# Fitting a nanobody to the strands of a single-stranded DNA-binding protein

An exposed β-sheet asks a binder to satisfy backbone groups, cover nonpolar side chains and accommodate charges, often within a small area. This site, on a mitochondrial single-stranded DNA-binding protein from Eurotiales fungi, posed all three problems.

Target sequence: MNTFASIRPTLRLAASAPTMAARSFSSSAARSVARMIITGRLGSEPELSATSTGQDIIRYSVGTSTGSRDKPHTSWFRVATFLPEGAQRDYILSLPKGTLVYLEGDASMRSYEDAEGRKQTSLSLVQRHLDVLKRGTSGEEESH

Starting nanobody: EVQLVESGGGLVQAGGSLRLSCVASGITGDLFLAAWYRQPPGNERDWVATIYREETKYADSVKGRFTVSRDNAKNTLYLQMNSLEPEDTATYYCWDYFLKIWGQGTLVTVSS

Backbone model:
């Protein structure tokens, strides 16, 4: 029912609901998108890209663990986000390694040959939404 | 061998227009997060514009005159430059934020 409310001419940009009524709204899905939802832990502190006036790109990685305690497997996902200077940027940059996050991101899969001629596939995510579920422990060092 | 190759530079009179292209070769997939930079003669490389998903951002000096866009089917990033001024004279580079690679640049010269 709500589909008529979303048939506005602006639909060139709006995505609509799925399934039963599937992509049968259908011609409105002219542009493809891949989106992933991930809960996992930061693999390192988020870092700011160095540019003269474009230091608004933050990059980080999120690890997801599967498998048993004896044979764990971690998948690593590279993520970037565009955050202007301000409190939100400062907050993200303060997050320590191991912070548990909920991430929604747009996915891009790219394929290329490396310098050695091997086929590589690169998955990259652009952040749409990030929630911190449990802040990691900063300053956790072994003492001597 | 992944490369970004810029083209479309040249000599243009002040007030004129140019469209630069950056083609990613040796790689397939979308240019989700990419940028244009420029290096004026004898100066450091300056940020010009970034495309980030559906959003675009511009340096103050080019707002209203330059437009960045992309064509994913052609794996190409564009910079439409209008109302060019002599201060826009520079070598223009494209940059891919995930691959951390630069193009080789294309020279734009704006004569008065």

Numbering is sequential along each chain rather than by an antibody scheme. Structures and outcomes alike were computed, so each verdict reflects a modelled interface and no experiment.

At the start, the nanobody's CDR1 loop lay along target residues Asp106 to Tyr112, CDR2 reached target Phe82 and Val126, and CDR3 set Phe98 against target Val79, Ala80, Ser124 and Val126. Each variant was built on, and compared with, the best design so far, called the incumbent. All swaps were in the binder.

## L31P/F32L/E54D

Predicted binding was stronger, and this variant became the incumbent. Leu32 kept the phenylalanine's contacts with target Ala107, Ser108 and Val126 while exchanging Asp106 for Ser124, and binder Asp30 gained a backbone hydrogen bond to target Ser108. Pro31, like the leucine, only grazed target Arg110, and shortening Glu54 cost a salt bridge to target Arg31. CDR1 may have seated better, though no swap was isolated.

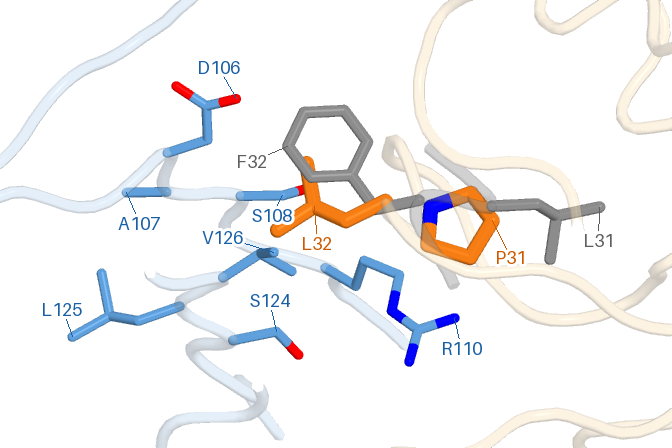
F32L and L31P near target Ser108, Arg110, Ser124 and Val126, with old side chains gray, new ones orange and target residues blue. These views use one predicted model apiece and draw its polar contacts as dashes; only those that persist from model to model count as bonds in the text.

## P31L/R53N/Y97F

These swaps weakened predicted binding. In CDR2, Arg53's salt bridge with target Asp106 became a hydrogen bond from neutral asparagine, a possible cost. Position 31 remained marginal, and either ring at position 97 rested on target Ile57.

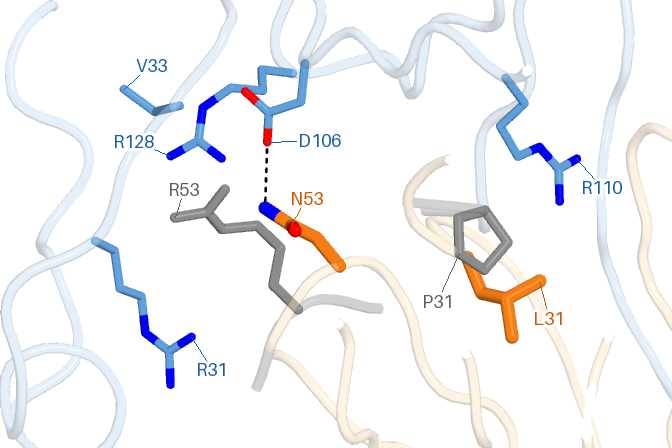
R53N and P31L near target Asp106, Arg110 and Arg128.

## G26V/G29Y/Y97E

Predicted binding fell sharply, and no reliable complex emerged. Both CDR1 glycines had skimmed the target strand spanning Ser108 to Glu113, where side chains might not fit. Glutamate also put a charge where Tyr97 had covered nonpolar target Ile57.

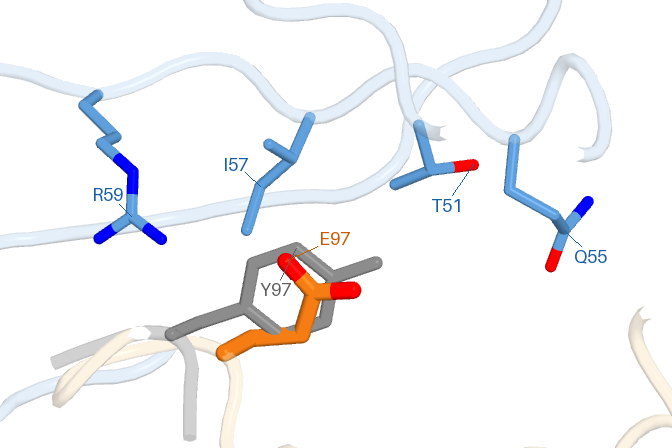
Y97E near target Ile57 and Arg59.

## I27L/D30N/Y52F

This variant was predicted to bind more weakly. Leu27 still lay against target Arg110 and Tyr112, and Asn30 kept the backbone bond to target Ser108. Lacking a hydroxyl, Phe52 lost the hydrogen bond to target Asp106 but reached Phe82, while binder Leu33 left target Val126. These contacts singled out no cause.

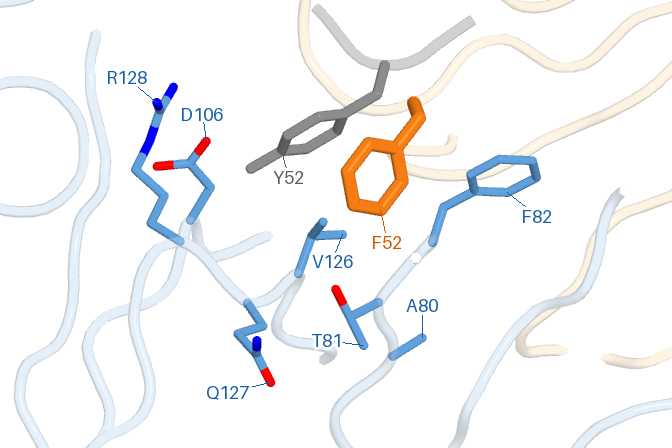
Y52F near target Phe82, Asp106 and Val126.

## L32Q/Y52T/L99I

Weaker predicted binding followed. Gln32 formed hydrogen bonds to target Ser124 and the Asp106 backbone but gave up leucine's packing against Ala107. Short Thr52 made no lasting contact, and Ile99 stayed on target Arg110. The new polar bonds perhaps failed to repay the lost packing.

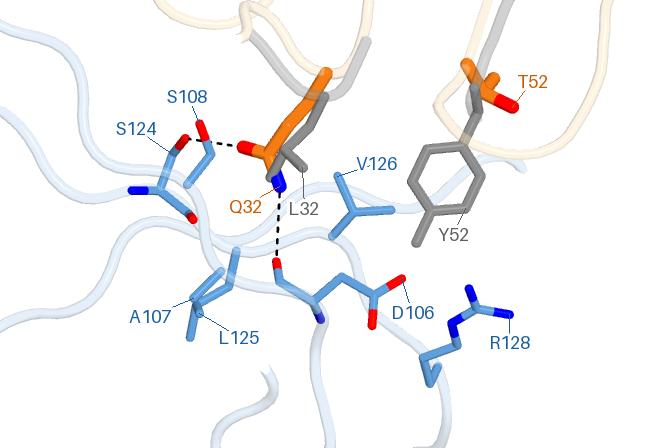
L32Q and Y52T near target Asp106, Ser124 and Val126.

## G29K/D30K/Y52W

Predicted binding was far weaker, and the nanobody could not be placed with confidence. Two lysines near target Arg110 may have been repelled, or tryptophan may have been too large where Tyr52 had met target Asp106 and Val126.

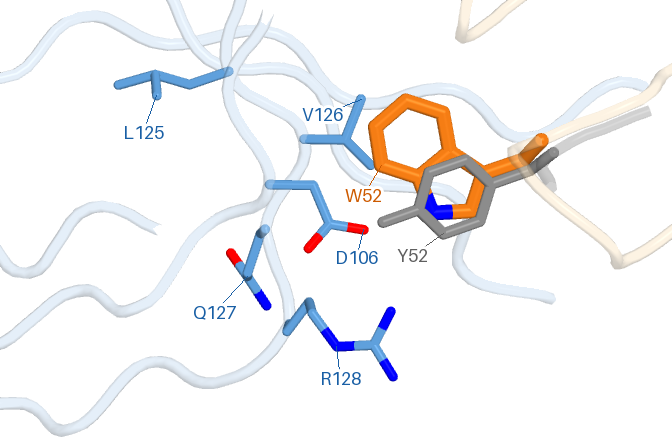
Y52W, laid onto the incumbent's pose, near target Asp106 and Val126.

## T28I/L32T/F98Y

The result was much weaker predicted binding, with no dependable pose. Leu32 and Phe98 had both covered target Ser124 and Val126, so hydroxyls there might have been costly to bury. Thr28 had bonded to target Ser111 backbone to backbone, which isoleucine could in principle also do.

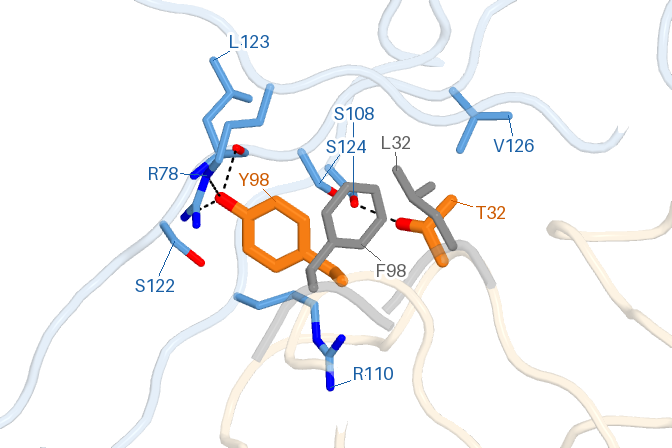
F98Y and L32T near target Arg78, Ser108, Ser124 and Val126.

## G29T/D30E/Y52F

Binding was modelled as weaker. Thr29 brushed the same target residues as glycine, but Glu30 lost the backbone bond to target Ser108. Phe52 exchanged the bond to target Asp106 for packing on Thr81 and Phe82, and binder Leu33 again left target Val126. A less well seated CDR1 was one possible explanation.

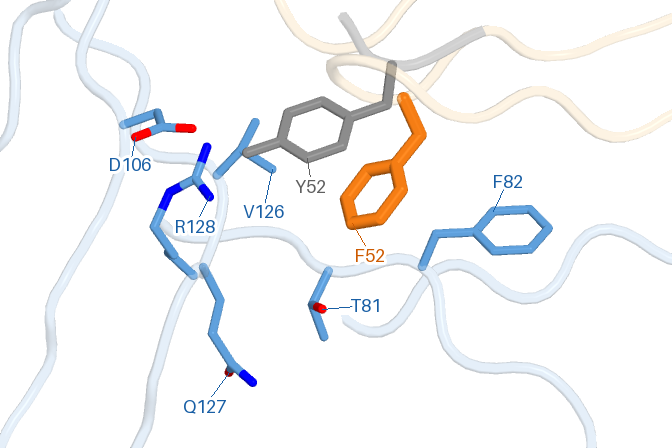
Y52F near target Thr81, Phe82, Asp106 and Val126.

## Y52M/E55S

This pair strengthened predicted binding and was carried forward. Met52 settled against target Phe82, abandoning tyrosine's contacts with Asp106 and Val126, so that hydrogen bond was dispensable. Binder Leu99 also gained target Tyr112. Flexible methionine often suits an aromatic neighbour, but removing Glu55's charge could have contributed, although position 55 made no steady contact before or after.

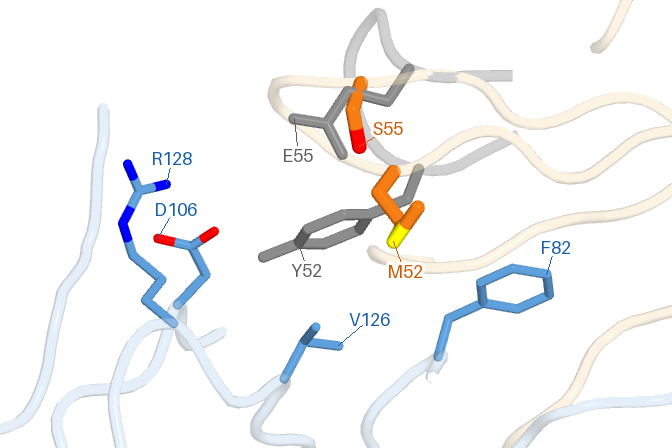
Y52M and E55S with target Phe82, Asp106 and Val126.

## I27G/D30N

Predicted binding dropped steeply, leaving the pose uncertain. Glycine removed the side chain that had lain on target Arg110 and Tyr112, and probably loosened CDR1. Asn30 had earlier preserved its backbone bond, making I27G the likelier cause.

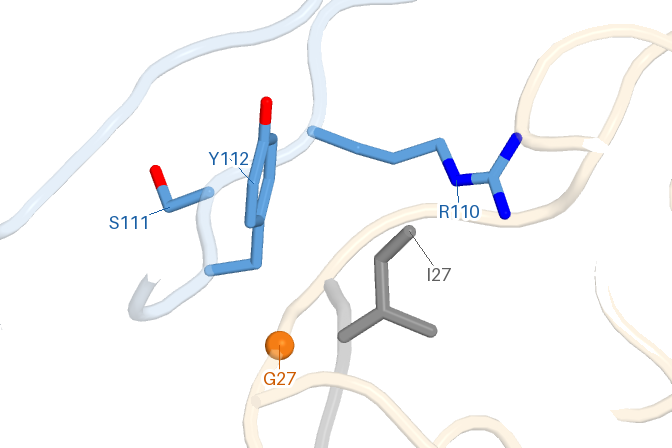
I27G near target Arg110, Ser111 and Tyr112.

## I27M/G29W/L32G

Far weaker binding was predicted, without a trustworthy structure. Gly32 could not replace leucine's broad contact with target Asp106 to Ser108 and Ser124 to Val126, while Trp29 may have crowded the target strand. The effect of Met27 could not be separated.

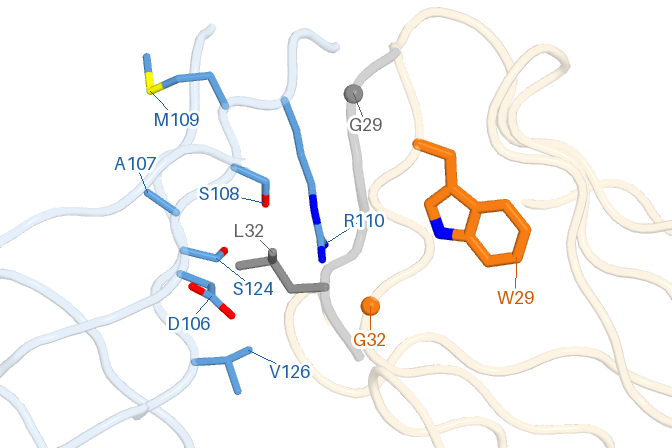
L32G and G29W near target Ser108, Met109 and Val126.

## T28S/G29Y/D96S

These swaps greatly weakened predicted binding, and no clear placement survived. Serine could not reproduce the salt bridge from CDR3 Asp96 to target Arg110, and a large ring again replaced Gly29. Either change might have sufficed.

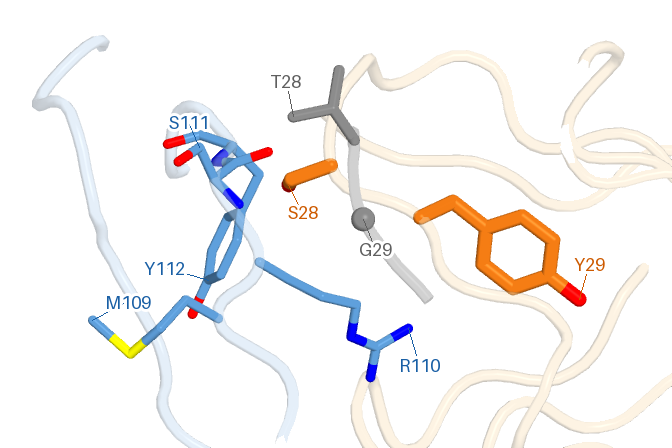
T28S and G29Y, laid onto the incumbent's pose, near target Met109, Arg110 and Ser111.

## A34M/R53M/Y97F

Predicted binding was essentially unchanged, so the incumbent stayed. Position 34 remained outside the interface. Met53 leaned on target Asp106 and Val126, where arginine had made only glancing contacts in this incumbent, but binder Leu33 lost Val126. Phe97 preserved tyrosine's packing on target Ile57 and backbone bond to Arg59, suggesting that the hydroxyl mattered little.

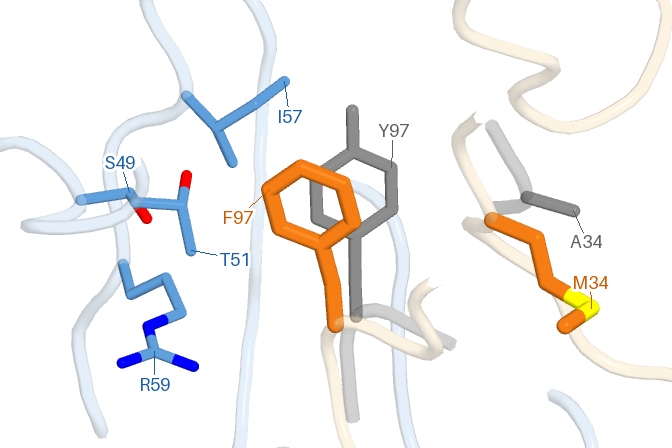
Y97F and A34M with target Ile57 and Arg59.

## L33I/Y97F/K100E

Stronger predicted binding made this variant the incumbent. In CDR3, Lys100 had held a positive charge beside target Arg59, whereas Glu100 formed a salt bridge with it. Phe97 extended its packing from target Ile57 to Arg59 and Ala80, and Ile33 retained target Ile57 and Val126. Turning repulsion into attraction was the most plausible benefit, though it was not tested alone.

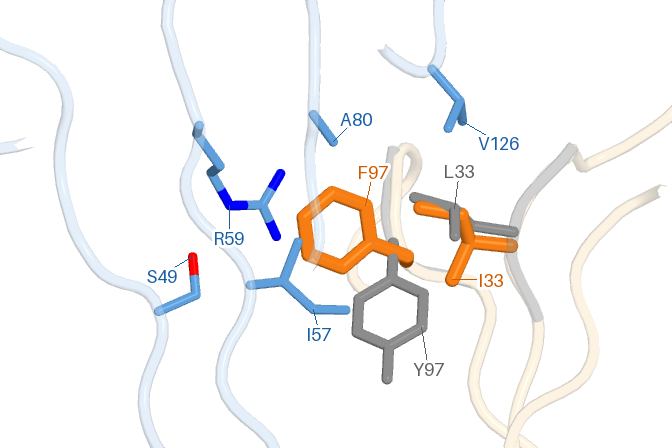
Y97F and L33I near target Ile57, Arg59, Ala80 and Val126.

## L32F/I33L/D54G

Predicted binding became much weaker. Phe32 touched target Asp106 but lost leucine's contacts with Ser124 and Leu125, and Leu33 moved from target Val126 to Phe82. Gly54 removed the salt bridge that Asp54 by then made with target Arg128. Poorer CDR1 packing and the missing charge may both have counted.

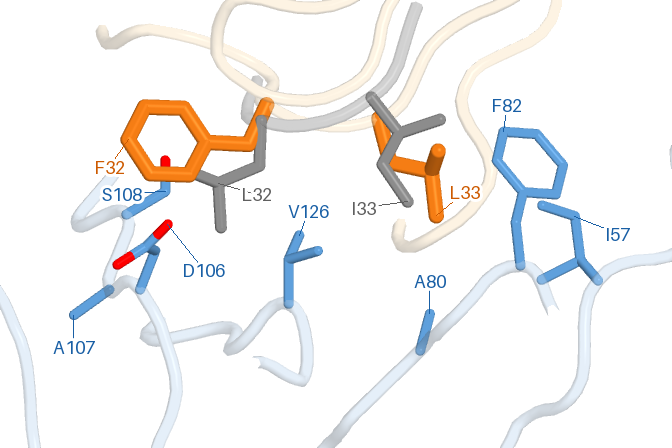
L32F and I33L near target Ile57, Phe82, Asp106 and Val126.

## G26I/L32N/D54Y

Here predicted binding weakened greatly. Polar Asn32 merely brushed target Ser108 and Ser124, and binder Asp30 lost its backbone bond. Tyr54 offered nothing in place of the salt bridge to target Arg128, while position 26 remained peripheral. The pattern again suggested a need for leucine's packing at position 32.

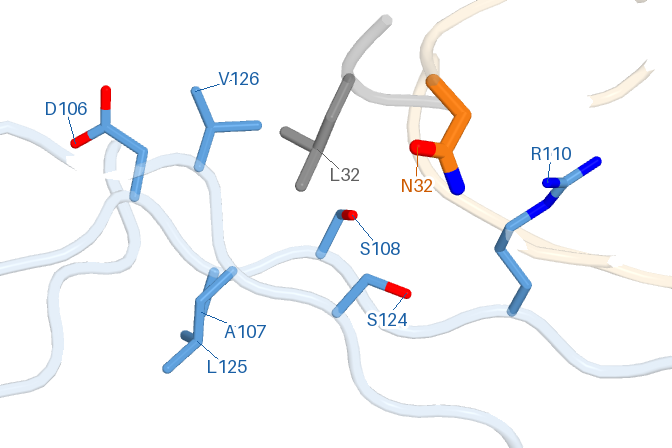
L32N near target Ser108, Ser124 and Val126.

## R53M/F98D

The variant was predicted to bind far more weakly. Asp98 kept the backbone bond to target Arg78 and gained a salt bridge with Arg110 and a hydrogen bond to Ser124. However, the ring's packing on target Val79, Ala80 and Val126 vanished. Met53 hardly touched the target and had appeared in a neutral variant, so lost nonpolar burial at position 98 probably dominated.

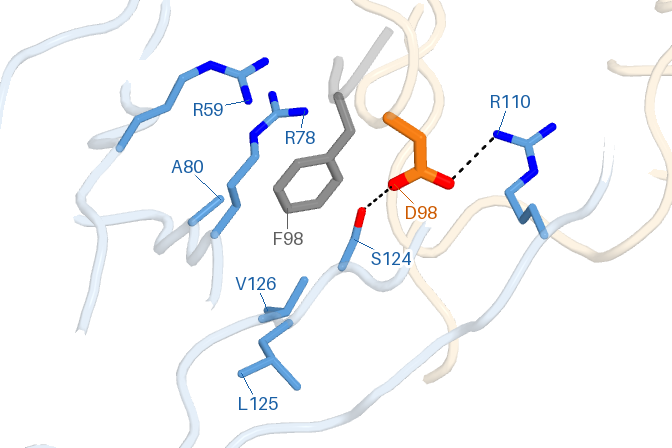
F98D near target Arg78, Ala80, Arg110 and Ser124.

## D30E/I33L/R53N

A large loss of predicted binding resulted. Glu30 kept the backbone bond to target Ser108, and Asn53 gained a hydrogen bond to target Asp106. Yet Leu33 lost target Val126, and binder Leu32 slipped off target Ser124 and Leu125. Disturbed CDR1 packing may explain the direction, though hardly the size.

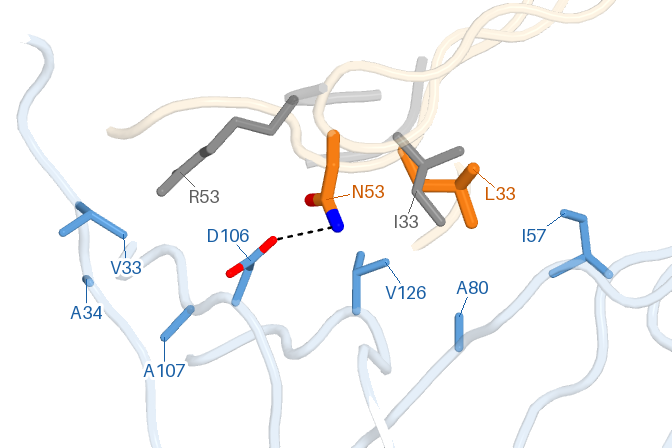
R53N and I33L near target Ile57, Asp106 and Val126.

## The resulting design and the site's preferences

The best design carried L31P/F32L/E54D, Y52M/E55S and L33I/Y97F/K100E. Its predicted binding was far stronger than that of the starting nanobody, and its interface was modelled with moderate confidence.

Final nanobody: EVQLVESGGGLVQAGGSLRLSCVASGITGDPLIAAWYRQPPGNERDWVATIMRDSTKYADSVKGRFTVSRDNAKNTLYLQMNSLEPEDTATYYCWDFFLEIWGQGTLVTVSS

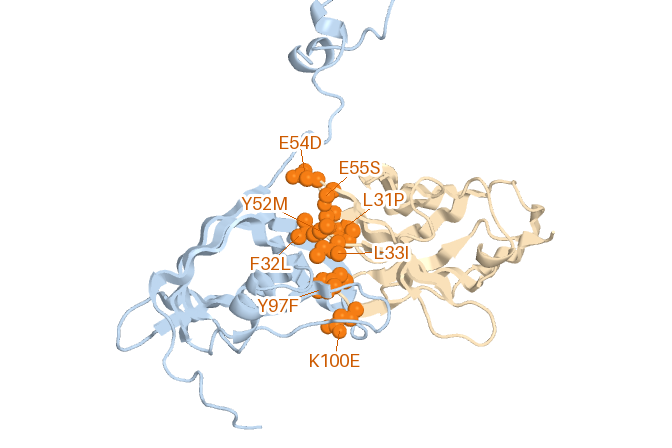
The whole final complex, with the target pale blue, the binder pale orange and side chains that differ from the start as orange spheres.

The predictions favored a nonpolar centre: leucine at binder position 32, isoleucine at 33 and phenylalanine at 98 around target Val126, with an aromatic ring at 97 over target Ile57. Along CDR1 they favored Ile27 against target Arg110 and Tyr112, glycine at 29, and backbone bonds from positions 28 and 30 to target Ser111 and Ser108. At the rim, acidic side chains at 54, 96 and 100 paired with target Arg128, Arg110 and Arg59, respectively.

Since swaps always came in groups, these preferences remain inferences. The predictions argued against bulk at 29, stripping the side chain from 27 or 32, and a positive charge facing target Arg59. Above all, they disfavored polar replacements at 32 and 98, even those that made new hydrogen bonds or a salt bridge.